Engineer: The target is Immunity protein 7 from Lentzea.

Target sequence: MPEQPSPHRQKHRQMQWSIGVLGDFVWMNLPEARPFLAERIAAEVEEAIDHDRELQPIQPMDTARDVLWYPLIQPALDAEPMDEEWVTRLLRIVREAWELEPPPWEDTRYGLRVYVLENLDVPDYLPIVERLDPALHAVIRNVIGS

Starting minibinder: KMKKEERLAFIQELAKGVTNPAFKEALQSEEGQKLIEKKVDEHPEDFDNGNIVVETIKEVRAKQQ

Predicted complex (target, then binder):
Amino acid sequence: MPEQPSPHRQKHRQMQWSIGVLGDFVWMNLPEARPFLAERIAAEVEEAIDHDRELQPIQPMDTARDVLWYPLIQPALDAEPMDEEWVTRLLRIVREAWELEPPPWEDTRYGLRVYVLENLDVPDYLPIVERLDPALHAVIRNVIGS
Amino acid sequence: KMKKEERLAFIQELAKGVTNPAFKEALQSEEGQKLIEKKVDEHPEDFDNGNIVVETIKEVRAKQQ
Repeated sequence: MPEQPSPHRQKHRQMQWSIGVLGDFVWMNLPEARPFLAERIAAEVEEAIDHDRELQPIQPMDTARDVLWYPLIQPALDAEPMDEEWVTRLLRIVREAWELEPPPWEDTRYGLRVYVLENLDVPDYLPIVERLDPALHAVIRNVIGS
Repeated sequence: KMKKEERLAFIQELAKGVTNPAFKEALQSEEGQKLIEKKVDEHPEDFDNGNIVVETIKEVRAKQQ
């Protein structure tokens, strides 16, 4: 029973359901991600119906893990031969997403750190990041490394 | 801001991801497709496409009983 509605409650009702700032950014700027994002959303739709509950927002960590890292970034880095233009584009999307200004309840940087930046910070990938996107390399070193 | 056609394409991409056969059938049905278009018209400025899919599945299946 909402006896004292707050500005945050009004804001949430206006948005209803969303894929979040990261999800919107990815949908708009990385068309190759759209099937994976849609698949993740469809899974939530089925869960909501199966459990007779409200549809939940797609969290930044879900997008970072299930839309960016596993279906796109990791395969691009592992490809032989590696498509450097494609990897460069993916790294740029990550760097630009790091600079998003999401609302306080959407922890976009945490999701990107845990499911993308930490995964890039390994011997097989970090030199590639340094070469293709030195600015993102600097972000990784600042946030994770020493 | 998405145009109607872009919203419909987004919703159809969501429908492709749905795996439950009864849910997929509800979305693909003539009634389901009409409801999707009606709901998109009713919500022209909101990014509420996930809820449109949920409501469409539930309403079509309720009418089948």

Analyst: All structures and outcomes here are computed predictions, with no experimental confirmation.

Engineer: Does the binder edit G50V improve binding?

Analyst: Yes, it is a predicted improvement. In helix 4, glycine only grazes target W17, V45 and L55, whereas valine rests against S18, I41 and L55. Its branched, nonpolar side chain probably fills space that glycine leaves empty. This mutant becomes the parent sequence.

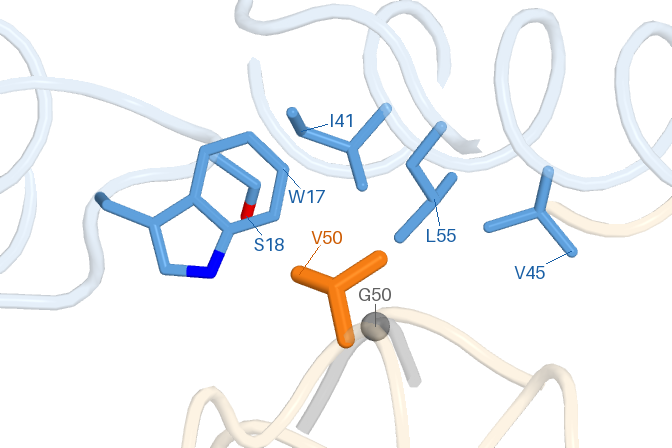
G50V is shown with the old residue in gray, the new in orange, and target W17, S18, I41, V45 and L55 in blue. These views use one predicted model apiece and draw its polar contacts as dashes; the discussion ignores those that don't recur across predictions.

Engineer: Following L14I, V18M and F47K, how does the binder compare with the parent sequence?

Analyst: It is predicted to bind better. I14 in helix 1 keeps target I41 and A42 but gives up A38. In the loop, methionine reaches target A42 and V45 as well as E46, which valine already meets. K47 in helix 4 finds target Q16, where phenylalanine has no steady partner. Broader nonpolar coverage may help, but no edit can be credited alone. All three join the parent sequence.

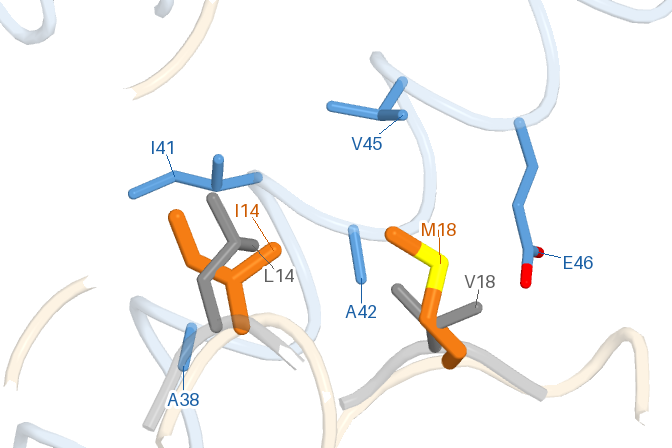
L14I and V18M are shown with target A38, I41, A42, V45 and E46.

Engineer: Are F10Y, I14V and T19K together likely to make the binder stickier?

Analyst: No, predicted binding is about unchanged. In helix 1, Y10 still meets target W27 and I41, and V14 still meets I41 and A42. In the loop, K19 loses threonine's side-chain hydrogen bond to target E46 but retains the backbone one. Keeping most contacts may explain the tie. The parent sequence stays.

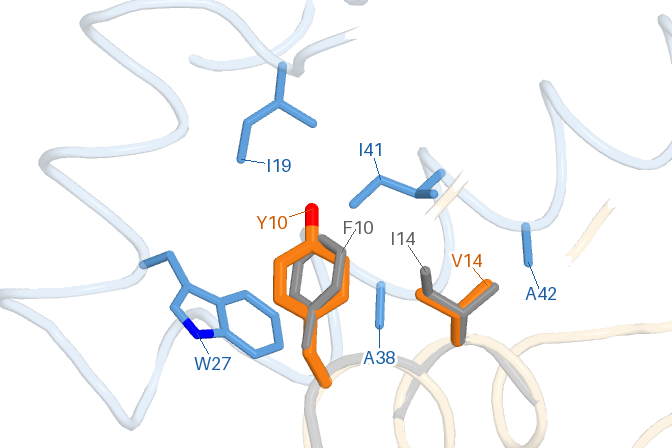
I14V and F10Y appear beside target I19, W27, A38, I41 and A42.

Engineer: Is binding enhanced by N51Q?

Analyst: No, it is essentially unaltered in the prediction. Asparagine in helix 4 skims target W17 and L55, and the longer glutamine settles against L55. Binder F10 gains target I19 while binder V50 loses target W17, perhaps an even trade. The edit is not kept.

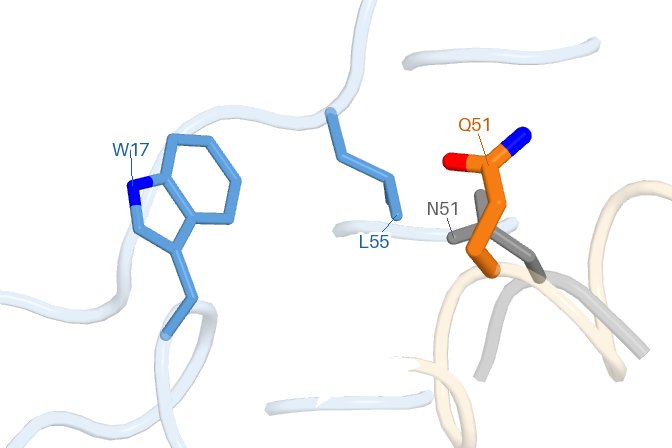
N51Q is shown with target W17 and L55.

Engineer: Does V53W help, hurt or make no difference?

Analyst: It hurts predicted binding greatly. Valine in helix 4 sits against target V45, while tryptophan only brushes I41. Binder V50 loses target I41, and binder V54 loses target V45. The bulky ring probably disrupts a close fit, and new contacts, including a salt bridge from binder K58 to target D52, do not compensate. V53 stays.

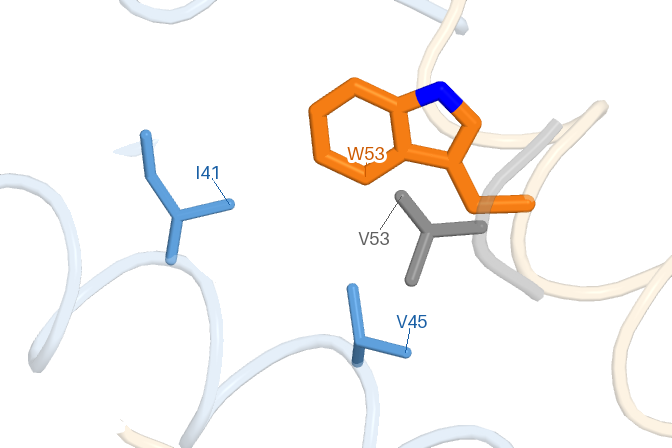
V53W is shown with target I41 and V45.

Engineer: Is the K47Y mutant an improvement?

Analyst: No, modelled binding is neither better nor worse. Lysine lies against target Q16, which tyrosine hardly reaches. Among other small shifts, binder D48 picks up that glutamine, possibly offsetting the loss. K47 remains.

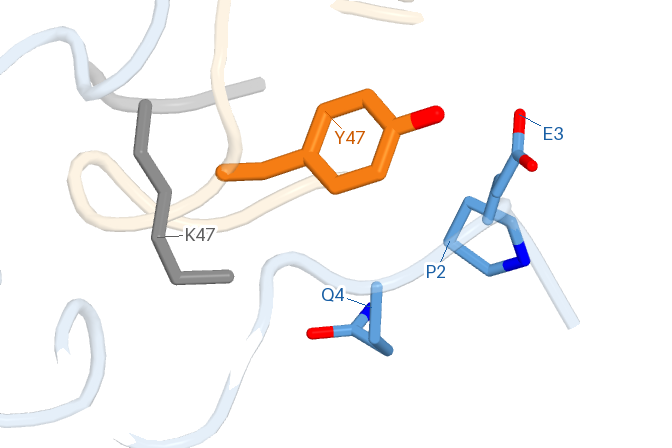
K47Y appears with target P2, E3 and Q4, with the old binder laid onto the new pose.

Engineer: How does E13V compare with the parent sequence?

Analyst: It is predicted to bind far worse. Glutamate in helix 1 leans on target W27, but the mutant cannot be placed reliably, so there are no new contacts to interpret. Valine's shorter reach or poorer fit to a helix could be responsible. The edit is dropped.

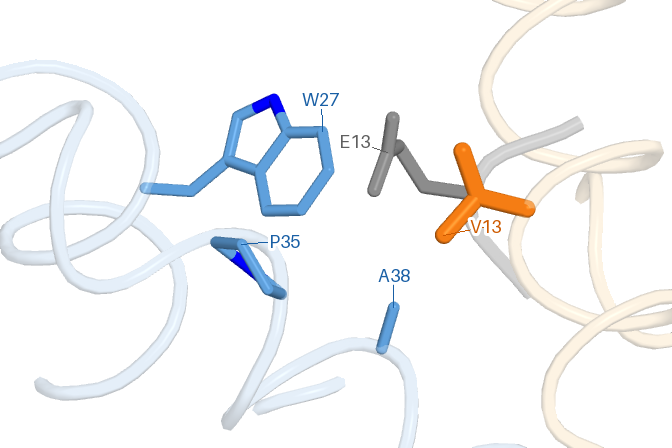
E13V is shown with target W27, P35 and A38.

Engineer: Is F23Y likely to make the binder stickier?

Analyst: No, binding is expected to stay about the same. Both rings, in helix 2, lie against target E46 and I49. Tyrosine adds contact and a hydrogen bond with target D50, but that bond may merely replace one to water. F23 stays.

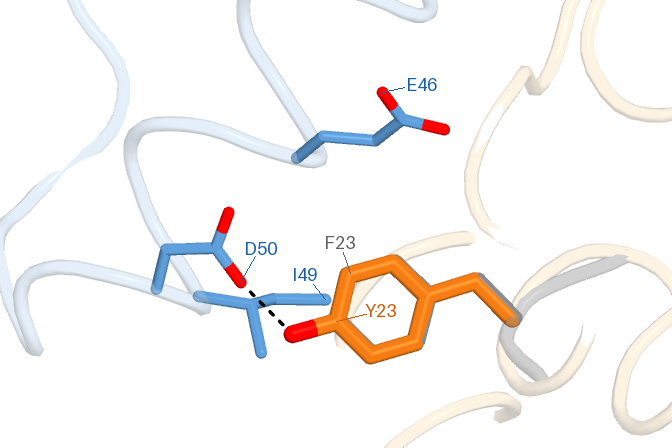
F23Y appears beside target E46, I49 and D50.

Engineer: Does T19V enhance binding?

Analyst: No, computed binding is essentially unaltered. Valine resembles threonine in shape but lacks its hydroxyl, so only the backbone hydrogen bond to target E46 survives. This suggests that the loop can spare the side-chain bond. The parent sequence keeps T19.

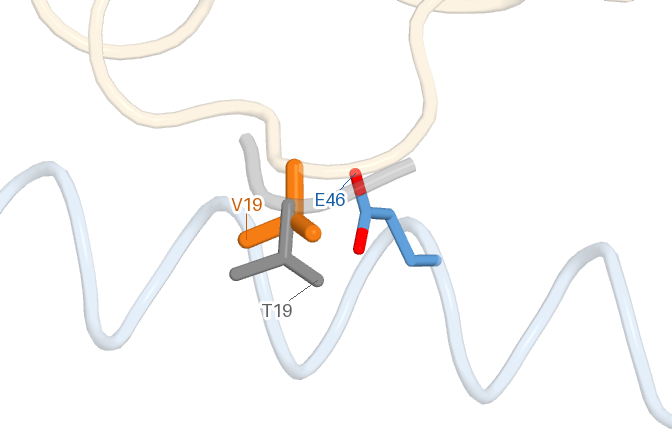
T19V is shown with target E46.

Engineer: How would you rate F23E: helpful, harmful or neutral?

Analyst: Neutral, by prediction. Glutamate keeps the ring's contact with target I49 but brings a negative charge near the acidic E46 and D50. Other contacts are both gained and lost, and they do not clearly explain why the charge is tolerated. The edit is not adopted.

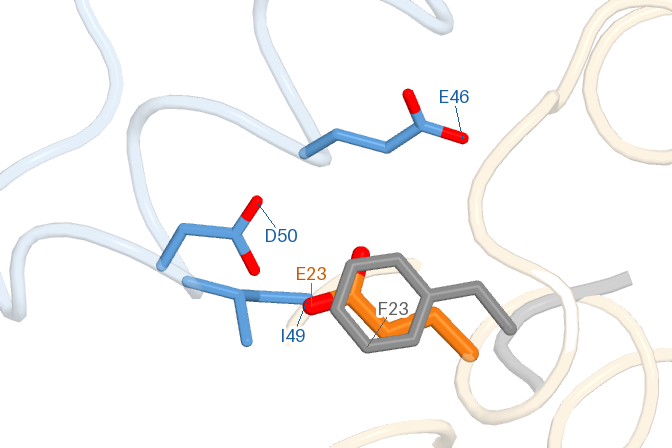
F23E is shown with target E46, I49 and D50.

Engineer: Does K58Q improve binding?

Analyst: No, it is predicted to be neither better nor worse. Lysine and glutamine alike only graze target I49, so this helix 4 position seems peripheral. K58 stays.

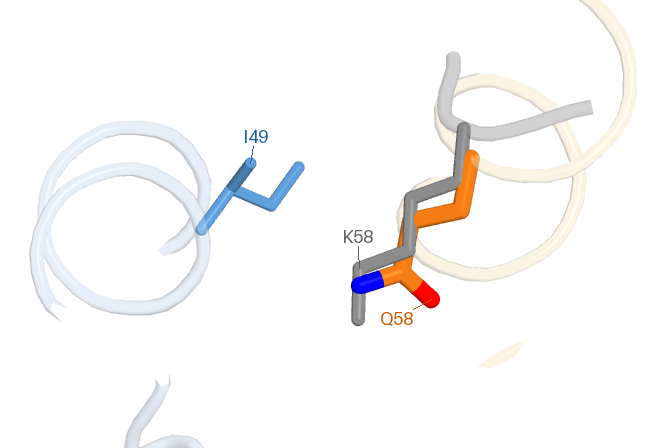
K58Q appears beside target I49.

Engineer: Following F10W, how does the binder compare?

Analyst: It is predicted to bind worse than the parent sequence. Tryptophan meets target W27 and I41 just as phenylalanine does, but binder I14 gains target A38 and binder V53 loses target V45. The larger ring may shift how the helices sit on the target. F10 is retained.

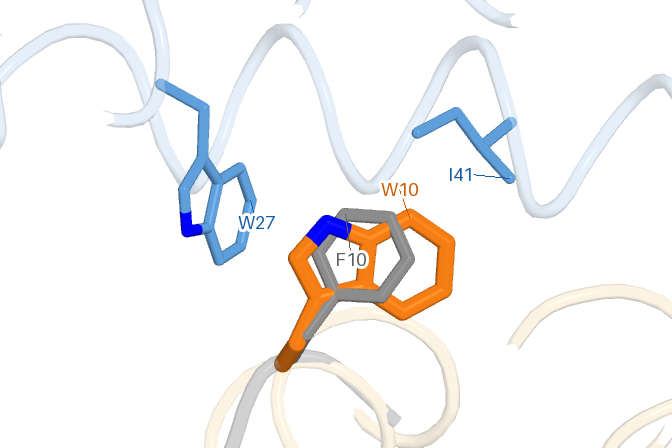
F10W is shown with target W27 and I41.

Engineer: Are I14W, V54P and I57L likely to make it stickier?

Analyst: No, it is expected to be far less sticky. W14 spreads beyond target I41 and A42 onto A38 and V45, while binder M18 and V53 both lose that valine. In helix 4, P54 keeps target V45, I49 and L55, but L57 loosens the contact with I49. Crowding by tryptophan and helix distortion by proline are both plausible, though the effects cannot be separated. None of these edits is kept.

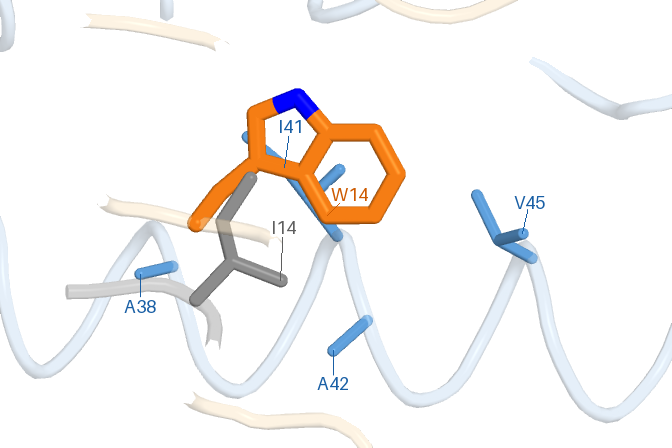
I14W is shown with target A38, I41, A42 and V45.

Engineer: Is binding enhanced in the mutant with F10T, I14F and T19E?

Analyst: No, predicted binding is greatly diminished, and the binder sits differently. T10 loses target W27 and I41, which F14 now meets in place of isoleucine's I41 and A42. E19 loses the hydrogen bonds to target E46. Removing the ring at 10, enlarging 14 or placing an acid near that glutamate could each contribute. The parent sequence stands.

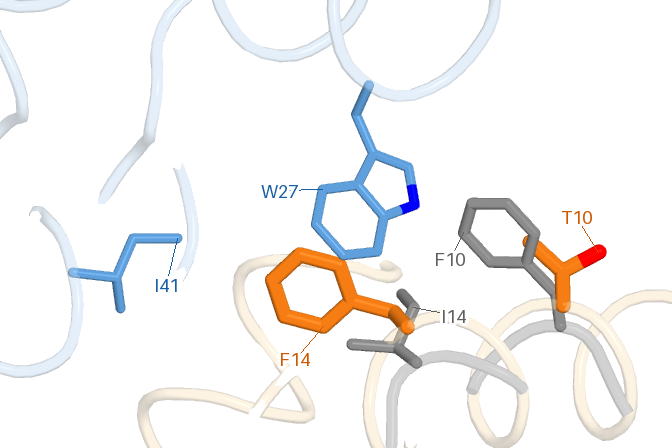
I14F and F10T appear with target W27 and I41, with the old binder laid onto the new pose.

Engineer: Does N51H help, hurt or leave things level?

Analyst: It leaves modelled binding level. Histidine rests against target Q14, W17 and L55, where asparagine only skims the last two. As with glutamine, closer contact here brings no evident benefit, and N51 stays.

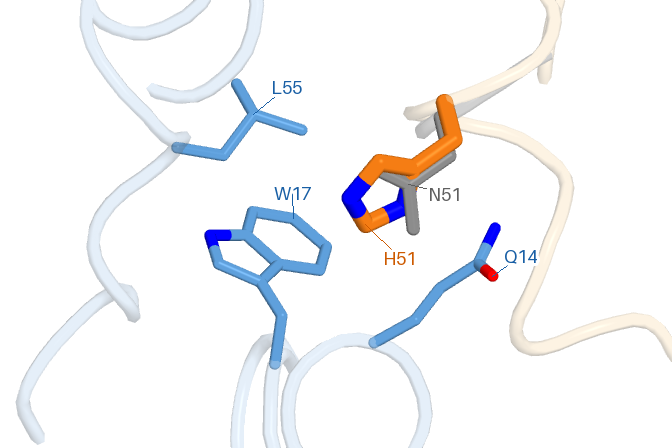
N51H is shown with target Q14, W17 and L55.

Engineer: Does N20Y represent an improvement?

Analyst: No, it is a large predicted regression. N20 makes a backbone hydrogen bond to target E46, and the mutant has no dependable placement to compare with that. Asparagine may support a loop shape that tyrosine cannot, but the contacts do not settle it. The edit is discarded.

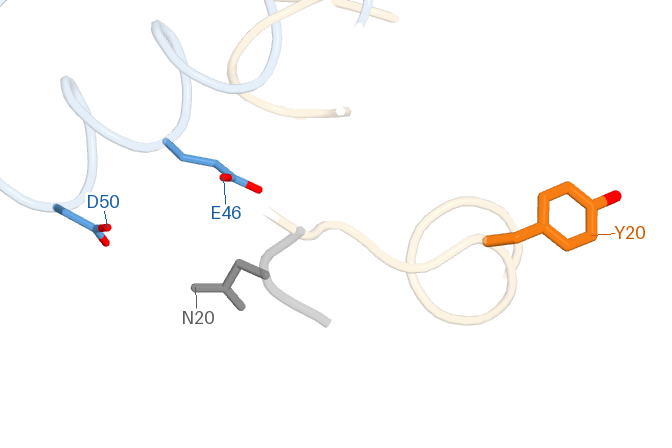
N20Y appears with target E46 and D50, with the mutant laid onto the parent sequence's pose.

Engineer: With F10Y, F23Y and I57W, how does the binder compare?

Analyst: It is predicted to bind worse. Y10 keeps target W27 and I41, Y23 again adds a hydrogen bond to target D50, and W57 keeps target I49. However, binder M18, V53 and V54 lose target A42, V45 and I49, respectively. Each tyrosine appears in an earlier neutral mutant, which casts suspicion on the bulk of W57 without isolating it. The edits are not kept.

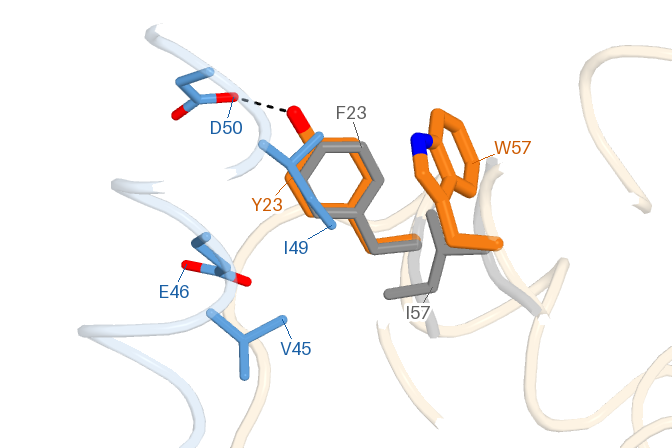
F23Y and I57W are shown with target V45, E46, I49 and D50.

Engineer: Which design is best overall?

Analyst: The one carrying G50V, L14I, V18M and F47K. It is predicted to bind far better than the start, with a confidently modelled interface.

Final sequence: KMKKEERLAFIQEIAKGMTNPAFKEALQSEEGQKLIEKKVDEHPEDKDNVNIVVETIKEVRAKQQ

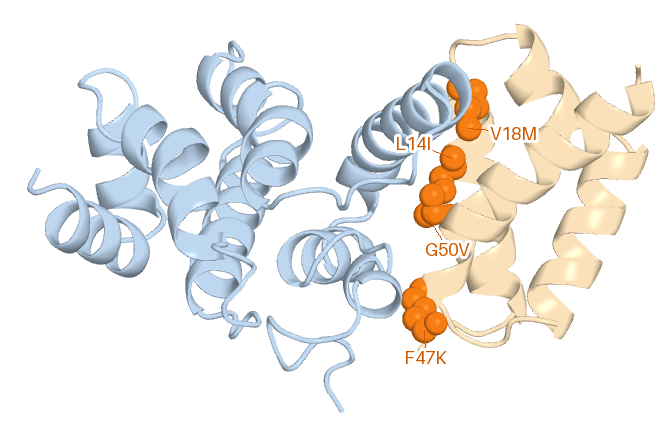
The final complex shows the target in pale blue and the binder in pale orange, with side chains that differ from the start as orange spheres.

Engineer: What does this target want from a binder?

Analyst: The predictions favor closely fitted nonpolar side chains over target W27, I41, A42, V45, I49 and L55. The binder supplies phenylalanine at 10, isoleucine at 14 and 57, a long methionine at 18, and compact valines at 50, 53 and 54. They also favor keeping binder E13 against target W27, and the loop's backbone hydrogen bonds from 19 and 20 to target E46, with asparagine at 20.

Binder positions 19, 23, 47, 51 and 58 tolerate the single edits tried, with no predicted gain. The predictions disfavor valine at 13, tyrosine at 20, and tryptophan at 10 or especially 53. Aromatics at 14 or 57, proline at 54, threonine at 10 and glutamate at 19 are suspect too, though seen only alongside other edits.